Q: What surface does this minibinder cover on its target, a TMhelix containing protein from Autolykiviridae?

Target: MNLNPLFIIVPILGLYIMSRNSPSLHPSRGYRNNNPLNIRVSNSTWKGEVPANLNTDGSFEQFYDRANGYRAAAKLILNYNKLYNIFTVERIIARWAPAKGQAPDGQYYTNHTQNYIDYVVKNTSLDANSLINGSNVGELVWAMARFENLPPHTDSLEYVNESVSEFKDIDY

Starting binder: MAYFDKEFSLAGVSLSEEEWEAAVEANRVENLSQKTVHLMKNGGPISEILKILSKAKPENEEKVAARIKELLAQ

Here is the predicted structure of the unmutated complex.
Amino acid sequence: MNLNPLFIIVPILGLYIMSRNSPSLHPSRGYRNNNPLNIRVSNSTWKGEVPANLNTDGSFEQFYDRANGYRAAAKLILNYNKLYNIFTVERIIARWAPAKGQAPDGQYYTNHTQNYIDYVVKNTSLDANSLINGSNVGELVWAMARFENLPPHTDSLEYVNESVSEFKDIDY
Amino acid sequence: MAYFDKEFSLAGVSLSEEEWEAAVEANRVENLSQKTVHLMKNGGPISEILKILSKAKPENEEKVAARIKELLAQ
């Protein structure tokens, strides 16, 4: 969320009501950063990233184009497999978006993660226990980006698959 | 390949490409064993299990088999 405004409603909105003519037309923070998976700034450097001294967000990476934002996410997800033995949809999402207990309500934490997993399963051909590798990481990244940036961004699955296509034959 | 772009670092530690490959290889037995056990416990097709196992280097095949047995006993 982000705006709040919007959804505020949130939660409640949960329902999403959004009931009232919300200004959901404004691009999300991830979309404005060309970083639809909301990768945080770290000591890692990514292909196509905006240098730290030019980054106007400060907390999240910025990329010069969105394809490199998707690419970075796919690369990071595939590295979870290689180095941490995290290779299923549910475990990847739990690592990607653990409850950030900084919110005053830790309850969003658990619900957010499961809601995220449920969203991905509902909107893709993947199941919570599906193994992720180069052949299907694009579909996962695509669905995750839709959840991270409500209302959903307009990038097609084809665009995301092209953005991560260099990894398509990775079968670790 | 793209996995080892110069812009990537592991856990806040900058690794050379060679060090990165060594870390991945050192984890390989555990990785293959966990994937195999996952597929076994979740009804994965035998063909996928065999594909995973075929990726083990010959010198690691006994280690993978032993680790799978340990994981199934847990």

A: It covers the target helix running through Lys75 to Tyr84, and loops bearing Asn85, Phe87, Leu131, Asp171 and Tyr172. All structures and outcomes here are computed predictions rather than measurements. Each trial mutates the binder and is compared with the baseline, the best design so far.

Q: What comes of leucine in place of Ala2, tyrosine in place of Glu7 and glutamine in place of Asn31?

A: The predicted effect is strongly negative, with no reliable placement of the binder. Only Asn31 has steady contacts beforehand, including hydrogen bonds to target Asn81 and Asn85. Lengthening it may spoil these, though the trial cannot assign blame.

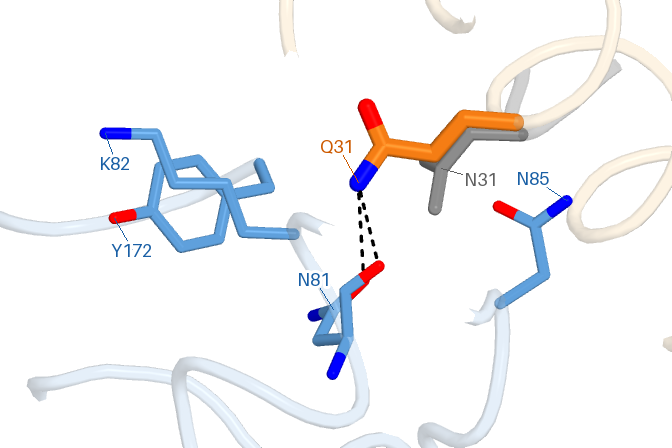
Glutamine (orange) in place of Asn31 (gray), with target Asn81, Asn85 and Tyr172 (blue). Here and below, any dashes link polar atoms that lie close in one sampled model; the text follows the consensus of the predictions, so the two can differ.

Q: And histidine in place of Glu30?

A: It comes out far behind in the prediction. Glu30 only grazes target Asn85, which hardly explains why the binder's placement becomes uncertain.

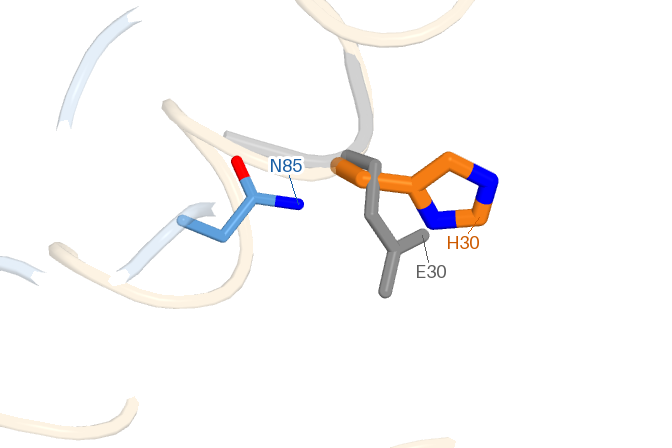
Histidine in place of Glu30, with target Asn85.

Q: What about aspartate in place of Val13, arginine in place of Lys51 and tyrosine in place of Ile52?

A: The predicted effect is positive, and all three enter the baseline. The binder shifts, and two positions without steady contacts now engage. Asp13 pairs its negative charge with target Arg71 and Lys75, rests against Trp46, and hydrogen-bonds to the backbone of Thr45 and Lys47. Binder Tyr52 meets target Leu131, while position 51 keeps its salt bridge to target Asp171. No single mutation can be credited.

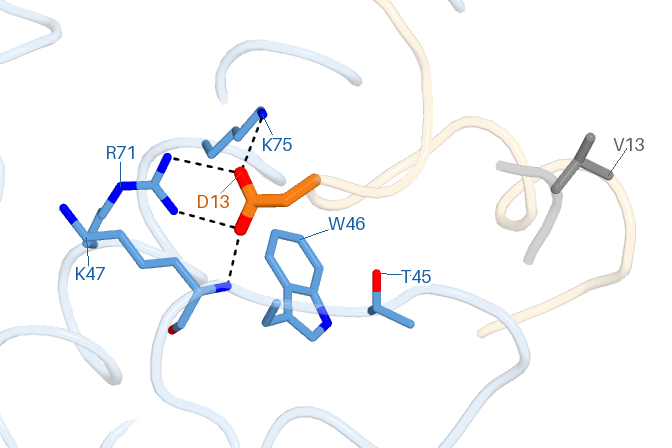
Aspartate in place of Val13, old binder overlaid on the new pose, with target Thr45, Arg71 and Lys75.

Q: Methionine in place of Phe8, with asparagine in place of Ser14?

A: The pair is superior by the score and is kept. Met8 retains phenylalanine's contacts with target Tyr80 and Tyr84, but not Leu76 or Arg95. Where serine only brushes the target, Asn14 hydrogen-bonds to target Asn43 and Thr45, so its longer amide may secure that loop.

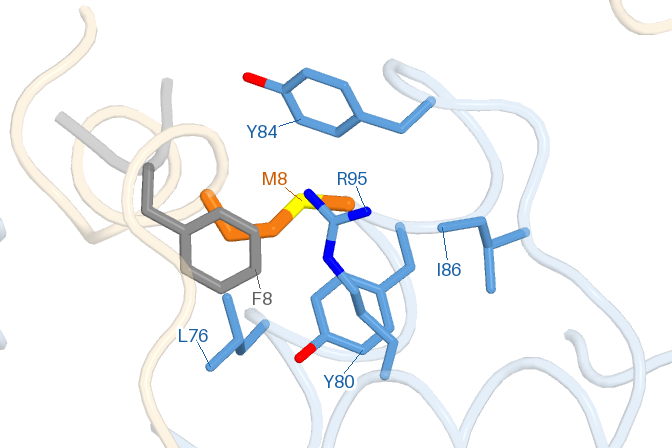
Methionine in place of Phe8, with target Leu76, Tyr80 and Tyr84.

Q: How does histidine in place of Asn27 fare?

A: It is predicted to be very harmful. Asn27 hydrogen-bonds to target Asn85 and the Lys82 backbone. Histidine bonds to the target's Leu83 backbone instead, suggesting that a ring cannot reproduce the amide's geometry.

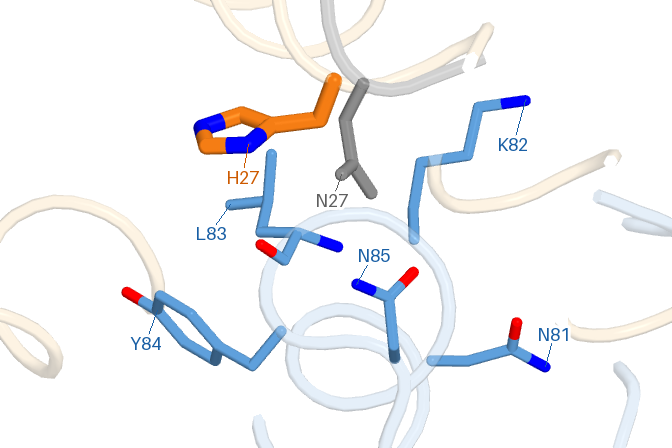
Histidine in place of Asn27, with target Lys82, Leu83 and Asn85.

Q: And glutamate in place of Asn27?

A: That is far inferior by the score. Glutamate only skims target Lys82 and Asn85, losing both bonds. Its carboxylate cannot donate a hydrogen bond, which probably matters here.

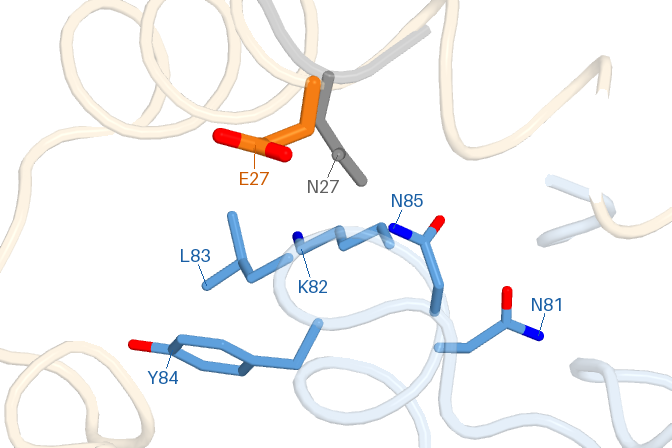
Glutamate in place of Asn27, with target Lys82 and Asn85.

Q: What does methionine in place of Lys35 do?

A: It comes out ahead in the prediction and joins the baseline. Lysine's hydrogen bonds to target Asn81 and Tyr172 go, and methionine nestles against Phe87, Leu131 and Tyr172. This largely nonpolar patch plausibly prefers an uncharged chain.

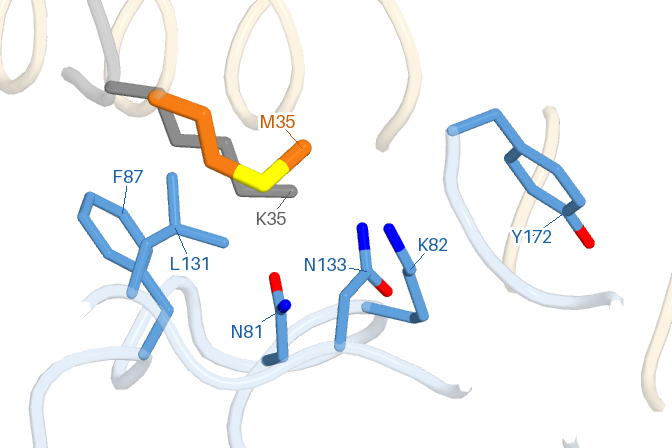
Methionine in place of Lys35, with target Phe87, Leu131 and Tyr172.

Q: Methionine in place of Leu39?

A: It is predicted to be harmless but no help, so leucine stays. Either nonpolar side chain lies against target Leu131.

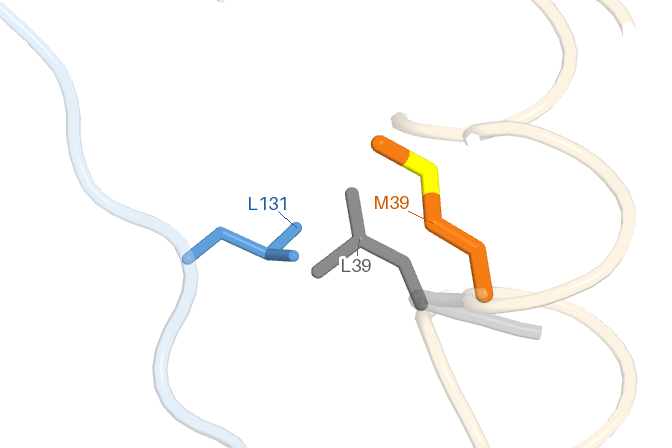
Methionine in place of Leu39, with target Leu131.

Q: What about phenylalanine in place of Met1?

A: The predicted effect is sharply negative. Methionine leans on target Arg40, whereas phenylalanine finds no lasting partner. Binder Asn14 and Arg51 also each lose a hydrogen bond, so the damage may spread.

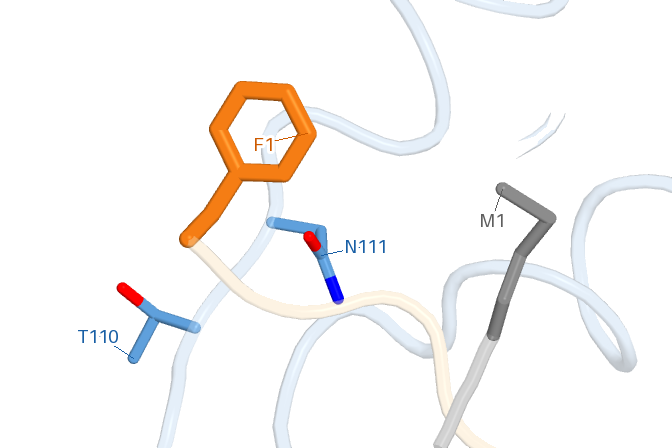
Phenylalanine in place of Met1, binders overlaid, with target Thr110 and Asn111.

Q: Isoleucine in place of Gly12?

A: It falls far behind in the prediction. Glycine's backbone bond to target Lys75 gives way to contacts with Leu76 and Asn79. Binder Asp13 loses two hydrogen bonds and its salt bridge to target Arg71, suggesting that the branched side chain distorts the loop.

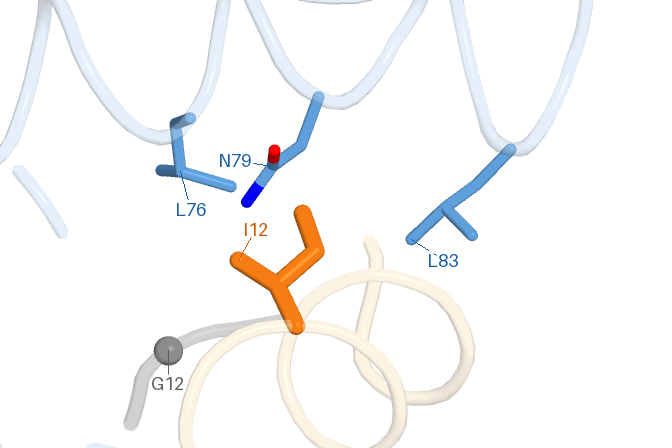
Isoleucine in place of Gly12, binders overlaid, with target Leu76 and Asn79.

Q: What happens with glycine in place of Asn27?

A: It is predicted to be severely harmful, leaving no dependable pose. Glycine has no side chain to bridge target Lys82 and Asn85, so bulk alone seems not to be the trouble at this position.

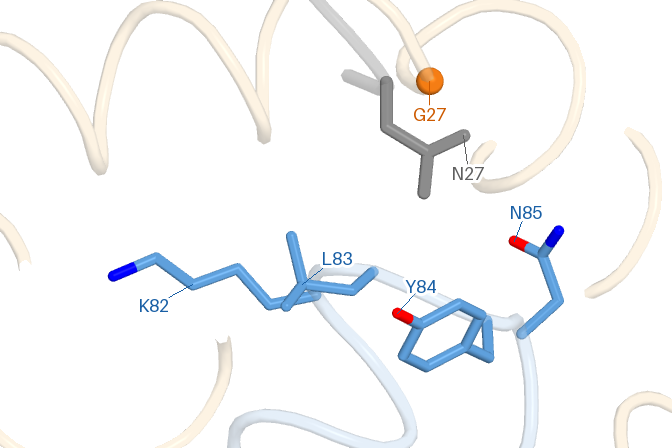
Glycine in place of Asn27, with target Lys82 and Asn85.

Q: Serine in place of Ala2, phenylalanine in place of Met8 and leucine in place of Ala11?

A: The predicted effect is about neutral, and the baseline stands. Both alanines make only glancing contact, whereas Ser2 bonds to the target backbone at Arg95 and Trp96, and binder Leu11 covers target Leu76, Asn79, Tyr80 and Tyr84. Position 8 leaves those tyrosines for target Ser42 and Ser44, so gains and losses may cancel.

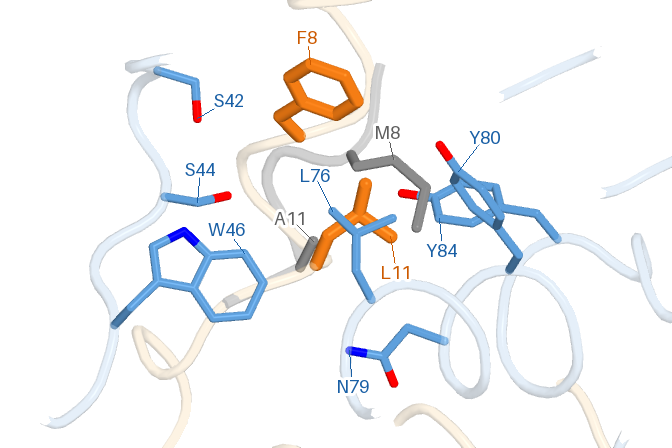
Leucine in place of Ala11 and phenylalanine in place of Met8, with target Ser44, Tyr80 and Tyr84.

Q: And serine in place of Ala2 with isoleucine in place of Tyr52?

A: They come out about level in the prediction, and neither is kept. Ser2 makes a backbone bond to target Trp96. Isoleucine retains target Tyr172 but loses tyrosine's contacts with Leu131 and Asn133. Either the ring is dispensable or serine compensates.

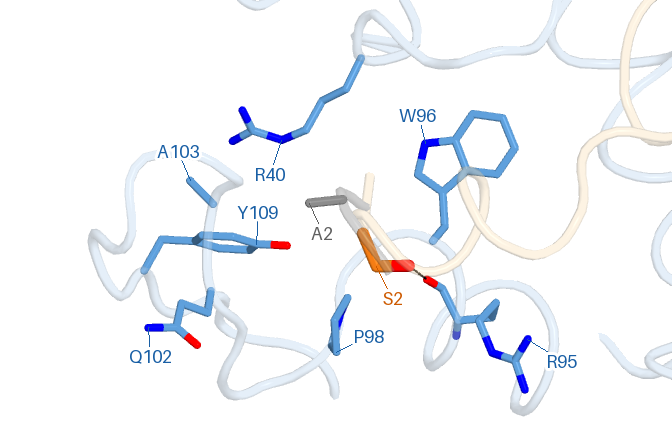
Serine in place of Ala2, with target Arg40 and Trp96.

Q: How about tryptophan in place of Phe4?

A: By the score, it is inferior. Phenylalanine has no steady contact, while tryptophan reaches target Arg40, Ala103 and Pro104. Binder Arg28, Arg51 and Tyr52 each lose a contact, perhaps the price of accommodating the larger ring.

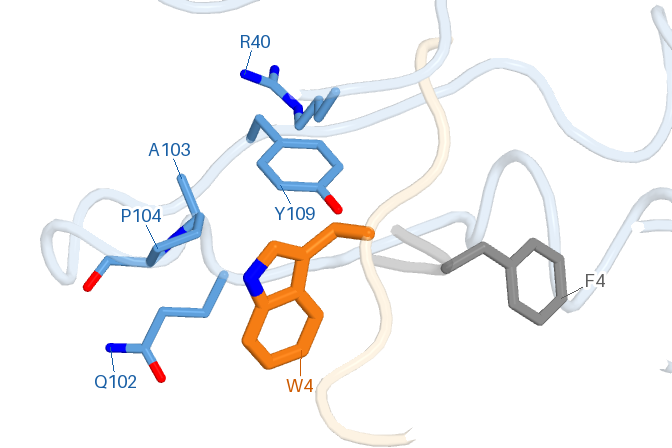
Tryptophan in place of Phe4, binders overlaid, with target Arg40, Ala103 and Pro104.

Q: Leucine in place of Asp13, with isoleucine in place of Met35?

A: The pair is predicted to be harmful. Leucine keeps only target Trp46, giving up the salt bridges and backbone bonds, and isoleucine misses target Tyr172. The binder shifts, and its Asn14 loses contacts too. Either mutation could be responsible.

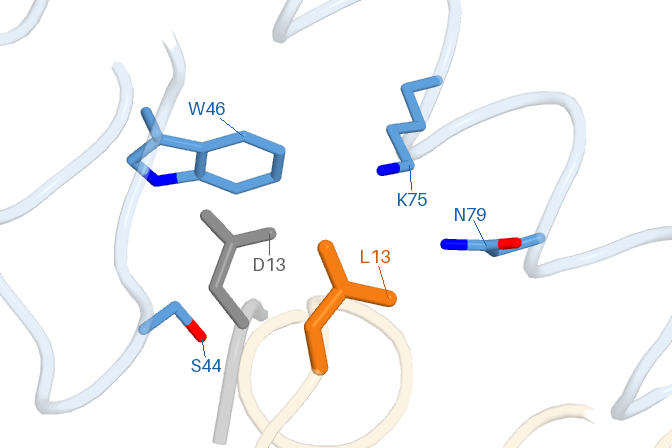
Leucine in place of Asp13, binders overlaid, with target Trp46 and Lys75.

Q: Arginine in place of Met8, tyrosine in place of Leu10 and threonine in place of Asn27?

A: This design is much inferior by the score and has no trustworthy placement. In the baseline, Met8 and Leu10 cover target Tyr80, Tyr84 and Leu83. Disturbing them may contribute, though the single mutations suggest that losing binder Asn27 could suffice.

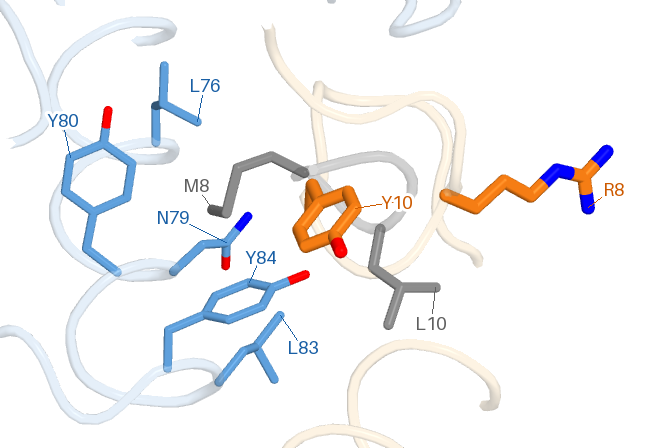
Arginine in place of Met8 and tyrosine in place of Leu10, overlaid on the earlier pose, with target Tyr80, Leu83 and Tyr84.

Q: Serine in place of Ala2, with aspartate in place of Leu10?

A: The predicted effect is roughly neutral, so neither is adopted. Serine, like alanine, merely brushes target Arg40. Aspartate trades leucine's contact with target Leu83 for a backbone bond to Ser44, and new bonds from binder Asp5 and Ser9 may offset the loss.

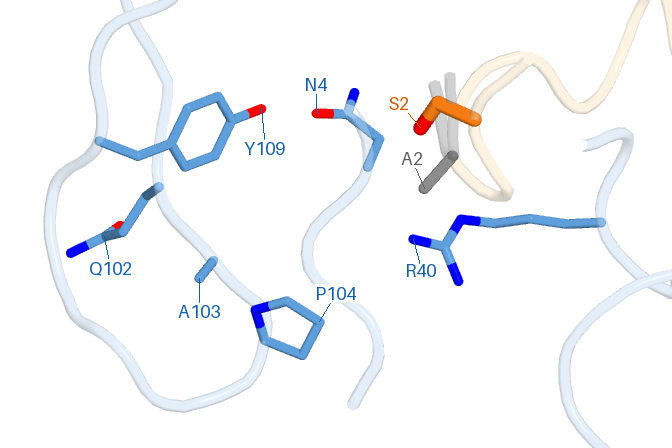
Serine in place of Ala2, with target Arg40 and Tyr109.

Q: Which design is best overall?

A: It carries Met8, Asp13, Asn14, Met35, Arg51 and Tyr52, and comes out far ahead of the start in the prediction, with a confidently modelled interface.

Final binder: MAYFDKEMSLAGDNLSEEEWEAAVEANRVENLSQMTVHLMKNGGPISEILRYLSKAKPENEEKVAARIKELLAQ

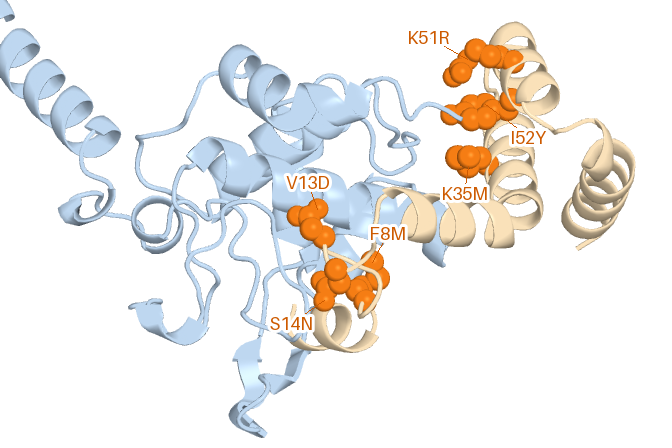
The final complex, with the target pale blue, the binder pale orange and mutated side chains as orange spheres.

Q: What does this target want from a binder?

A: The predictions favor a short amide at binder position 27, bridging target Lys82 and Asn85, and probably another at binder position 31. They favor flexible, nonpolar methionine at 35 against target Phe87, Leu131 and Tyr172, with leucine or methionine at binder position 39. In the binder's loop they favor glycine at 12 and, judging from combined mutations, aspartate at 13 facing target Arg71 and Lys75, followed by a hydrogen-bonding asparagine.

Binder positions 10 and 52 appear more tolerant. The predictions argue against replacing binder Asn27, crowding position 12, or introducing phenylalanine at 1, tryptophan at 4 or histidine at 30.